# Fitting a minibinder to a cupin surface

The binder covers a patch of a cupin domain-containing protein from Hyphomicrobiales, where hydrophobic strand residues and neighbouring loops meet a helix rich in polar and charged side chains. The structures and binding effects described here are all computed, and none has been measured.

Target sequence: MSASASAKGKLSGPGEGTTFSRANQSTVKVAAADTNGTFEVLDEICKPGFQSRLHLHTRSYQTCYVMEGSGDFLVGDKTFHADTGSCVHIPPGVAHQVSSRDGMRMLMVYSPAGIGAMFAAMYALTPEQLKDSDLTRNIAAEHDTIIVADSAGGSARGTVLG

Starting minibinder, 69 residues: MIKIEKEKEKEFTEEEFEKIMKKNGYPDNVIKELLKLLNSGYELYIPLKDEDNKPYNVRLLSNGKFIVL

Modelled complex:
Amino acid sequence: MSASASAKGKLSGPGEGTTFSRANQSTVKVAAADTNGTFEVLDEICKPGFQSRLHLHTRSYQTCYVMEGSGDFLVGDKTFHADTGSCVHIPPGVAHQVSSRDGMRMLMVYSPAGIGAMFAAMYALTPEQLKDSDLTRNIAAEHDTIIVADSAGGSARGTVLG
Amino acid sequence: MIKIEKEKEKEFTEEEFEKIMKKNGYPDNVIKELLKLLNSGYELYIPLKDEDNKPYNVRLLSNGKFIVL
Repeated sequence: MSASASAKGKLSGPGEGTTFSRANQSTVKVAAADTNGTFEVLDEICKPGFQSRLHLHTRSYQTCYVMEGSGDFLVGDKTFHADTGSCVHIPPGVAHQVSSRDGMRMLMVYSPAGIGAMFAAMYALTPEQLKDSDLTRNIAAEHDTIIVADSAGGSARGTVLG
Repeated sequence: MIKIEKEKEKEFTEEEFEKIMKKNGYPDNVIKELLKLLNSGYELYIPLKDEDNKPYNVRLLSNGKFIVL
């Protein structure tokens, strides 16, 4: 099988797709290779208590559609509470932080693609490596992502990007 | 404690730093957002394309200039 064969379209059924599971579960529904890098689609499940680090993407537009539950999105200097059915858009360069007290499931679209590869690299790390701020900042930077802080105003280390 | 050593880092004005970012392919809106963060006191680990996308630490100095390490 070659990458060119995937250009014919595909179905990723429920639960199907490359899955990264730790504090969150990220499932790749449309991979970068499927779109020649123009976008990617992930199904993201955030456990109750999830909080990402404050970060930005330097190239990708990010769109999050909340399919189940709810979350809070700090985007720039504004905070949005997003219930099921909400759609949050984050342009490149805008620092953001995602949290969910009670858990949520969202569809995430990144355009151009490349952020899914960062998730794969982060999920390959051991728990000890994940605590290494220099390592994780470097991995993020290799994937057009700048980690700005562990939390916008909190004391707890965030998890891998949701 | 301040460690005295010969610095190899370069200092840039905001205008000079904007030119470096533009040359590296960052659009104006992203540069503006990065400058806001730097001016708020963050140290950012910024990739620069021309050197195999290698990241550098960038921060605002007390003299009002930016340093790239």

Each trial edits the binder and compares the result with the running best, initially the starting design.

## Asn29→Tyr/Tyr42→Glu

Binder Asn29, in the third helix, grazes target Pro92, while loop residue Tyr42 rests on target Leu54 and Val148. What happens when one gains a ring and the other trades its ring for a charge?

The pair is predicted to be strongly deleterious. No reliable binding arrangement emerges, perhaps because a carboxylate is a poor cover for leucine and valine.

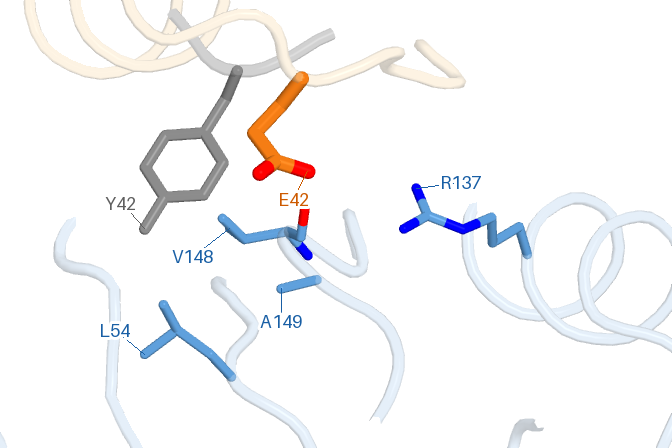
Tyr42→Glu beside target Leu54, Arg137, Val148 and Ala149, with the old side chain gray, the new one orange and target residues blue. In every panel, a dashed line is a polar contact in that particular model; the text follows the consensus of the predictions, so the two can differ.

## Glu33→Phe/Leu44→Asn

Binder Glu33, in the third helix, lies against target Gly93 and Val94; Leu44, in the first strand, meets target Ile146 and Val148. How does swapping their polar and nonpolar characters fare?

It is far inferior by the score, and the binder's placement becomes uncertain. Asparagine probably suits the hydrophobic strand poorly, though phenylalanine could also crowd the target loop.

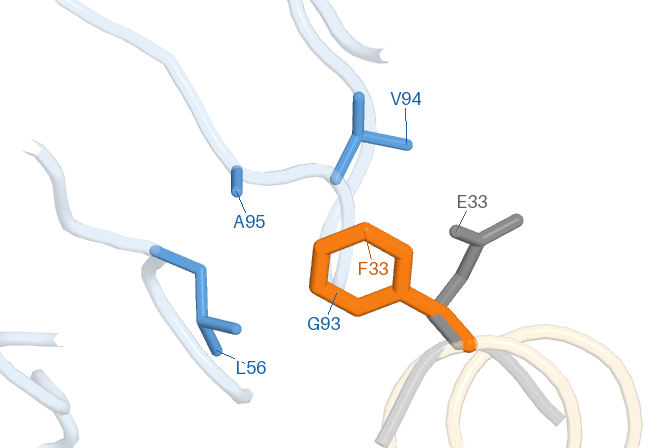
Glu33→Phe, overlaid on the earlier pose, near target Leu56, Gly93, Val94 and Ala95.

## Tyr45→Gln/Asn57→Gln

On the binder's strands, Tyr45 lies against target Arg137 and Asn138, and Asn57 brushes Arg137. What does glutamine do at both positions?

The change is predicted to be deleterious. Gln45 keeps both neighbours and hydrogen-bonds to target Asn138, but Gln57 has no lasting contact and binder Pro55 leaves target Ala141. The new bond may not repay the loss of a broad ring.

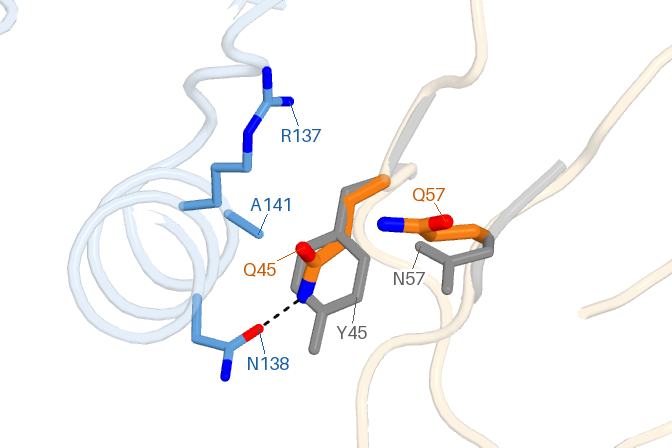
Tyr45→Gln/Asn57→Gln with target Arg137, Asn138 and Ala141.

## Leu37→Arg/Leu44→Gln

Binder Leu37, in the third helix, touches target Ala95 and Val148, and Leu44 touches target Ile146 and Val148. What follows from making both polar?

By the score, the variant is greatly inferior. It has no dependable docking, plausibly because this nonpolar patch offers little to compensate polar groups for shedding water.

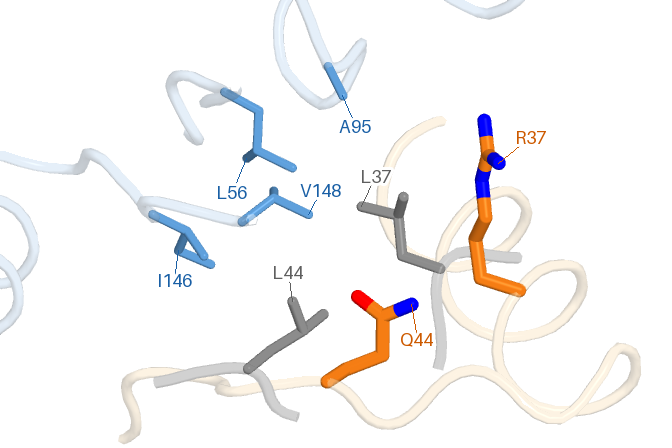
Leu37→Arg/Leu44→Gln, overlaid on the earlier pose, near target Leu56, Ala95, Ile146 and Val148.

## Met21→Leu/Glu33→Ala

Binder Met21, in the second helix, has no persistent target contact, whereas Glu33 meets target Gly93 and Val94. What comes of shortening both?

The pair is predicted to be beneficial and becomes the running best. Leu21 stays off the interface, and Ala33 only skims target Gly93. Binder Asn29 gains a hydrogen bond to the backbone of target Pro92, and Glu43 a backbone hydrogen bond to target Arg137. Binder Leu34 moves from target Leu56 to Ile146, and Val30 leaves target Pro92 and Gly93. Removing glutamate may let the helix settle differently, but neither edit is tested alone.

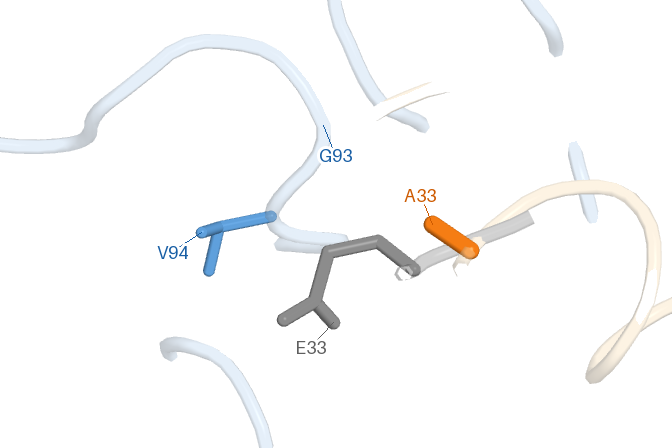
Glu33→Ala beside target Gly93 and Val94.

## Tyr45→Ile/Asn57→Lys

Binder Tyr45 now spans target Asp134, Arg137 and Asn138, hydrogen-bonding to Asp134; Asn57 makes no consistent contact. How do a branched side chain and a positive charge compare?

They are inferior by the score. Lys57 forms a salt bridge with target Glu142 and a hydrogen bond to Asn138, but Ile45 retains only target Arg137. Losing tyrosine's reach and hydroxyl apparently outweighs those gains.

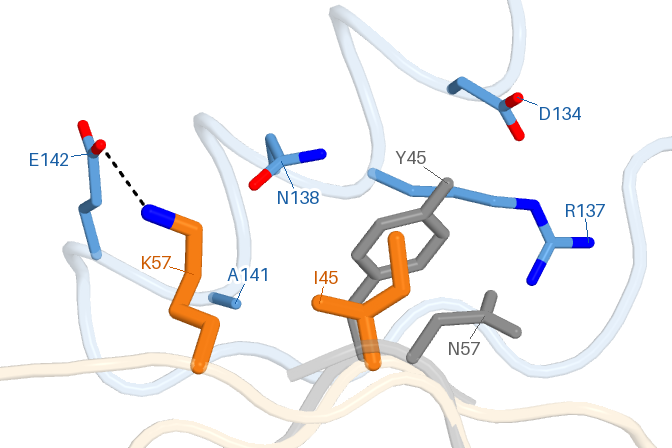
Tyr45→Ile/Asn57→Lys with target Asp134, Arg137, Asn138, Ala141 and Glu142.

## Ile4→Leu/Tyr45→Ile

Binder Ile4 sits in the first helix, off the interface, while Tyr45 bonds to target Asp134. What is the effect of this pairing?

The predicted effect is severely deleterious. Ile45 touches target Arg137 and Asn138 but not Asp134. Binder Asn57 gains hydrogen bonds to target Asn138, yet Pro55 loses the target helix, suggesting that tyrosine helps seat its neighbours.

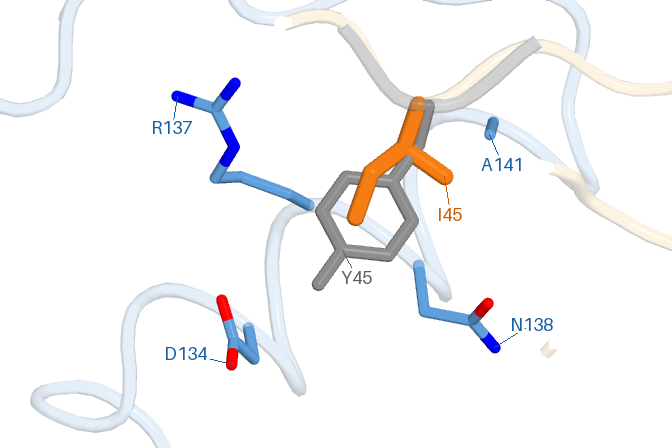
Tyr45→Ile near target Asp134, Arg137, Asn138 and Ala141.

## Pro47→Phe/Pro55→Ala

On the binder's strands, Pro47 rests on target Ala141, and Pro55 on target Asn138, Ala141 and Glu142. What happens when both are replaced?

The exchange is predicted to be roughly neutral and is not kept. Phe47 reaches target Glu142, while Ala55 only grazes Asn138 and Ala141. Binder Leu34 picks up target Leu56, and Ile46 target Ile146, so gains may balance losses.

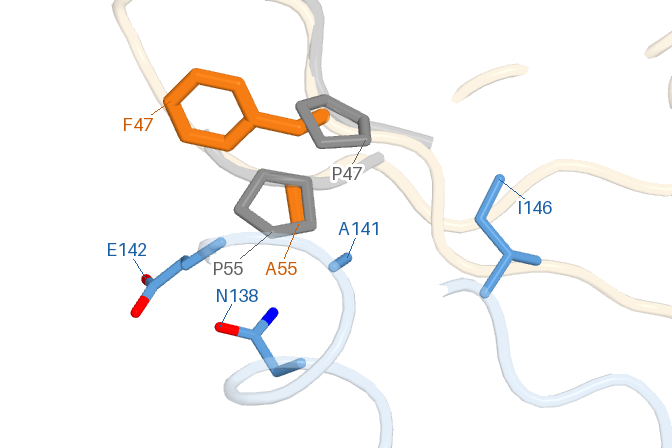
Pro47→Phe/Pro55→Ala with target Asn138, Ala141, Glu142 and Ile146.

## Val30→Asn/Tyr42→Ile

Binder Val30, in the third helix, touches target Thr58, and Tyr42 now covers target Val148 and Ala149. How do an amide and a smaller hydrophobe serve here?

They prove far inferior by the score, leaving the complex poorly defined. Isoleucine may cover too little of the strand, or asparagine may unsettle the binder's helix.

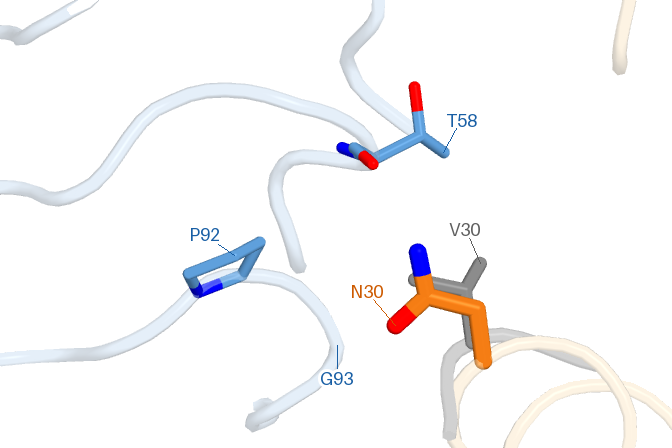
Val30→Asn, overlaid on the earlier pose, near target Thr58, Pro92 and Gly93.

## Lys6→Pro/Tyr45→Ile

Binder Lys6, in the first helix, has no regular target partner; Tyr45 spans target Asp134, Arg137 and Asn138. Where does this combination land?

It is predicted to be highly deleterious. Ile45 again loses target Asp134, and binder Pro55 leaves the target helix. Binder Arg59 gains a salt bridge with Asp134, evidently not enough. Proline may also disrupt the first helix.

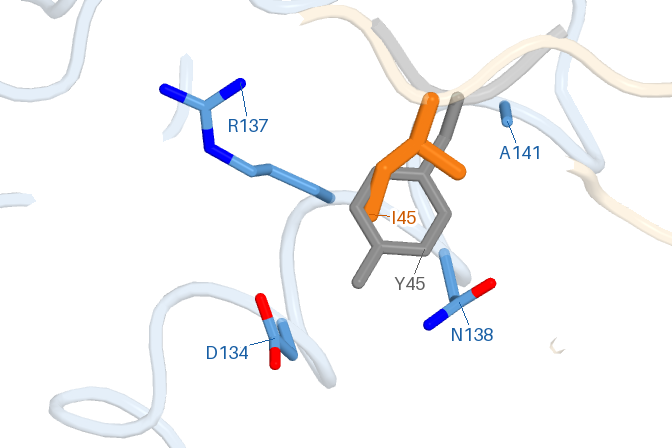
Tyr45→Ile beside target Asp134, Arg137, Asn138 and Ala141.

## Asn29→Ile/Glu43→Asp

Binder Asn29 hydrogen-bonds to the backbone of target Pro92, and loop residue Glu43 uses its own backbone to bond to target Arg137. What do a hydrophobe and a shorter acid bring?

The score rates them much inferior. Asp43 preserves its backbone bond, but Ile29 merely brushes target Pro92. Isoleucine's side chain cannot donate a hydrogen bond, which may account for part of the loss.

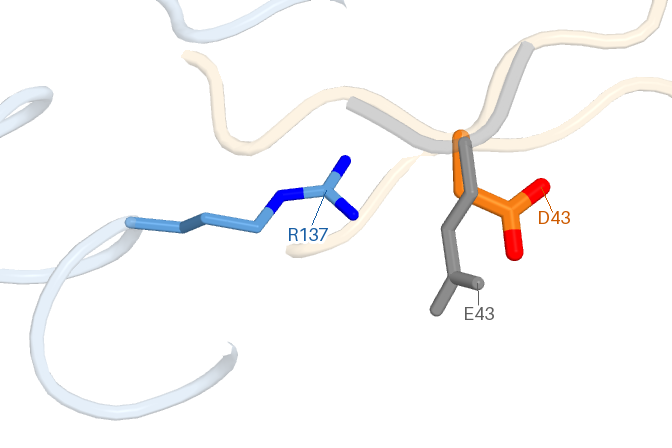
Glu43→Asp beside target Arg137.

## Tyr26→Ile/Glu43→Leu

Binder Tyr26, in a loop, leans on target Thr58, and Glu43 makes its backbone bond to target Arg137. What if both become aliphatic?

The result is predicted to be strongly deleterious. The binder shifts, Ile26 loses steady contact, and Leu43 only skims target Arg137 and Ile147, without the bond. Both original residues may help position the binder.

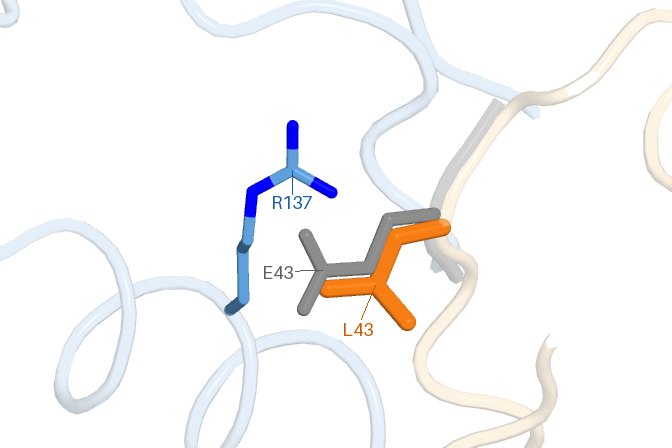
Glu43→Leu beside target Arg137.

## Tyr26→Arg/Leu37→Tyr

Binder Tyr26 touches target Thr58, and Leu37 now touches only target Val148. How does removing one tyrosine and adding another work out?

This variant is far inferior by the score. Tyr37 extends over target Leu56, Ala95 and Val148, while Arg26 hardly reaches Thr58. The cost could come from losing the ring at 26 or from putting a hydroxyl against nonpolar surface.

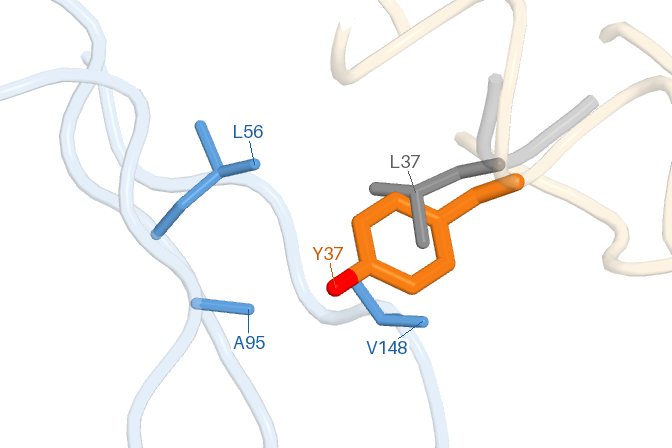
Leu37→Tyr with target Leu56, Ala95 and Val148.

## Val30→Phe/Tyr45→Trp

Binder Val30 meets target Thr58, and Tyr45 lies along target Asp134, Arg137 and Asn138. What does extra aromatic bulk do?

It is predicted to be very deleterious, and no trustworthy complex emerges. Either ring might crowd the interface, and tryptophan lacks tyrosine's hydroxyl.

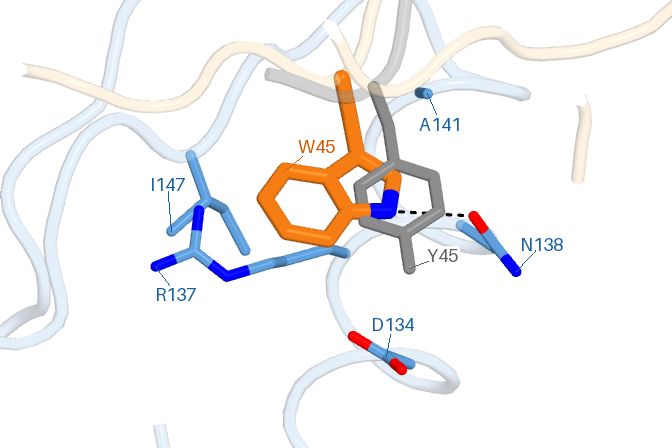
Tyr45→Trp near target Asp134, Arg137, Asn138, Ala141 and Ile147.

## Leu37→Met/Leu44→Ala

Binder Leu37 and Leu44 both contact target Val148, with Leu44 also on Ile146. How do two different nonpolar side chains perform?

By the score they are greatly inferior, with the binder's position unresolved. Alanine probably leaves a gap over the target strand, though methionine may contribute.

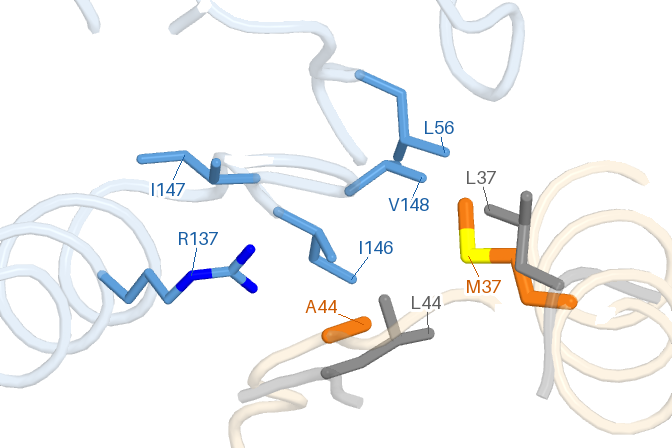
Leu37→Met/Leu44→Ala near target Leu56, Arg137, Ile146, Ile147 and Val148.

## Leu37→Glu/Tyr42→Met

Binder Leu37 rests on target Val148, and Tyr42 on target Val148 and Ala149. What results from an acid and a flexible hydrophobe?

The pair is predicted to be severely deleterious. Both still touch target Val148, but Met42 misses Ala149. Reduced coverage and a charge against valine are plausible causes.

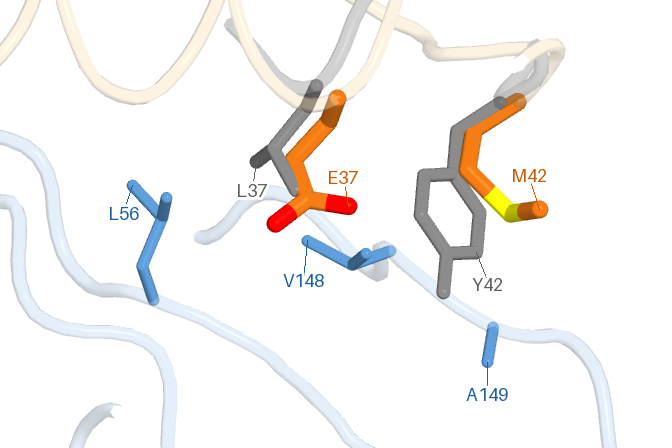
Leu37→Glu/Tyr42→Met with target Leu56, Val148 and Ala149.

## Leu37→Phe/Ser40→Glu

In the binder's third helix, Leu37 contacts target Val148, while Ser40 has no stable target partner. What do a ring and an acid change?

The variant is superior by the score and becomes the running best. Phe37 covers target Leu56, Ala95 and Val148; Glu40 stays off the interface. Broader hydrophobic coverage is the likely gain, though Glu40 could help indirectly. Tyr37 reached the same residues, so its hydroxyl or the accompanying Tyr26→Arg may explain that trial's different outcome.

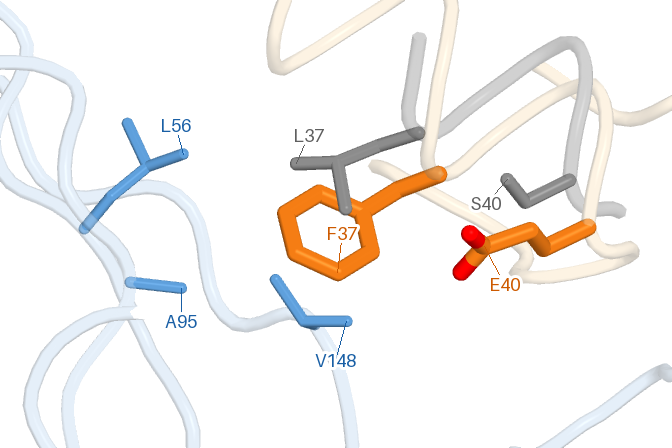
Leu37→Phe/Ser40→Glu with target Leu56, Ala95 and Val148.

## Leu34→Gln/Gly41→Glu

Binder Leu34, in the third helix, sits against target Ile146, and loop residue Gly41 brushes target Thr159. How are polar side chains received here?

They are predicted to be strongly deleterious, and the docking becomes unreliable. Glutamine may weaken the hydrophobic contact, or the loop may need glycine's backbone freedom.

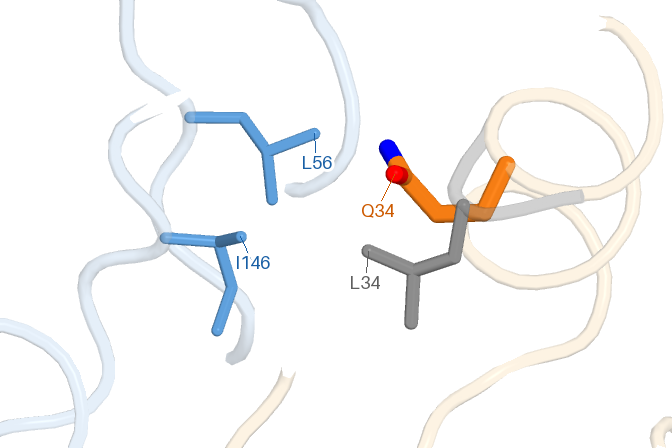
Leu34→Gln, overlaid on the earlier pose, near target Leu56 and Ile146.

## Asn39→Lys/Tyr45→Asp

Binder Asn39, in the third helix, has no lasting target contact, while Tyr45 bonds to target Asp134 and lies against Arg137 and Asn138. What does adding these charges do?

The design is much inferior by the score. Lys39 stays off the interface. Asp45 forms a salt bridge with target Arg137 and bonds to the backbone of Asn138, but loses Asp134, and binder Pro55 leaves the target helix. An exposed ion pair seems a poor substitute for the ring.

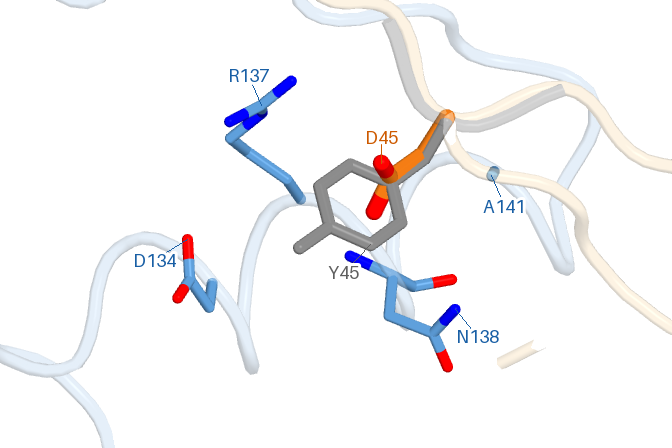
Tyr45→Asp with target Asp134, Arg137, Asn138 and Ala141.

## The resulting design

The overall best carries Met21→Leu/Glu33→Ala/Leu37→Phe/Ser40→Glu. It is far superior to the start by the score, and its interface is predicted with confidence.

Final sequence: MIKIEKEKEKEFTEEEFEKILKKNGYPDNVIKALLKFLNEGYELYIPLKDEDNKPYNVRLLSNGKFIVL

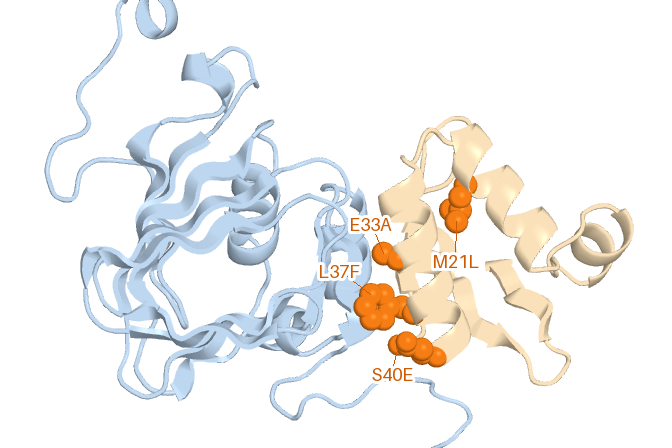
The whole final complex, with the target pale blue, the binder pale orange and side chains that differ from the start as orange spheres.

## What this target wants

Because the edits come in pairs, these preferences are inferences. The predictions favor generous nonpolar cover over target Leu56, Ala95, Ile146, Val148 and Ala149, supplied by binder Leu34, Phe37, Tyr42 and Leu44. They disfavor charged or polar replacements there, and smaller side chains at 42 and 44.

Against the target helix, they favor tyrosine at binder position 45, with its ring along target Arg137 and Asn138 and a hydrogen bond to Asp134. Every variant replacing it is inferior by the score, even with new salt bridges. Keep binder Glu43 for its backbone bond to target Arg137; binder positions 47 and 55 appear more tolerant.

At the target loops, the predictions favor binder Tyr26 and a compact Val30 against target Thr58, Asn29 bonding to the backbone of target Pro92, and a small residue at binder position 33. Avoid extra bulk at 30 and 33, and avoid trading a well-seated ring for a new polar contact.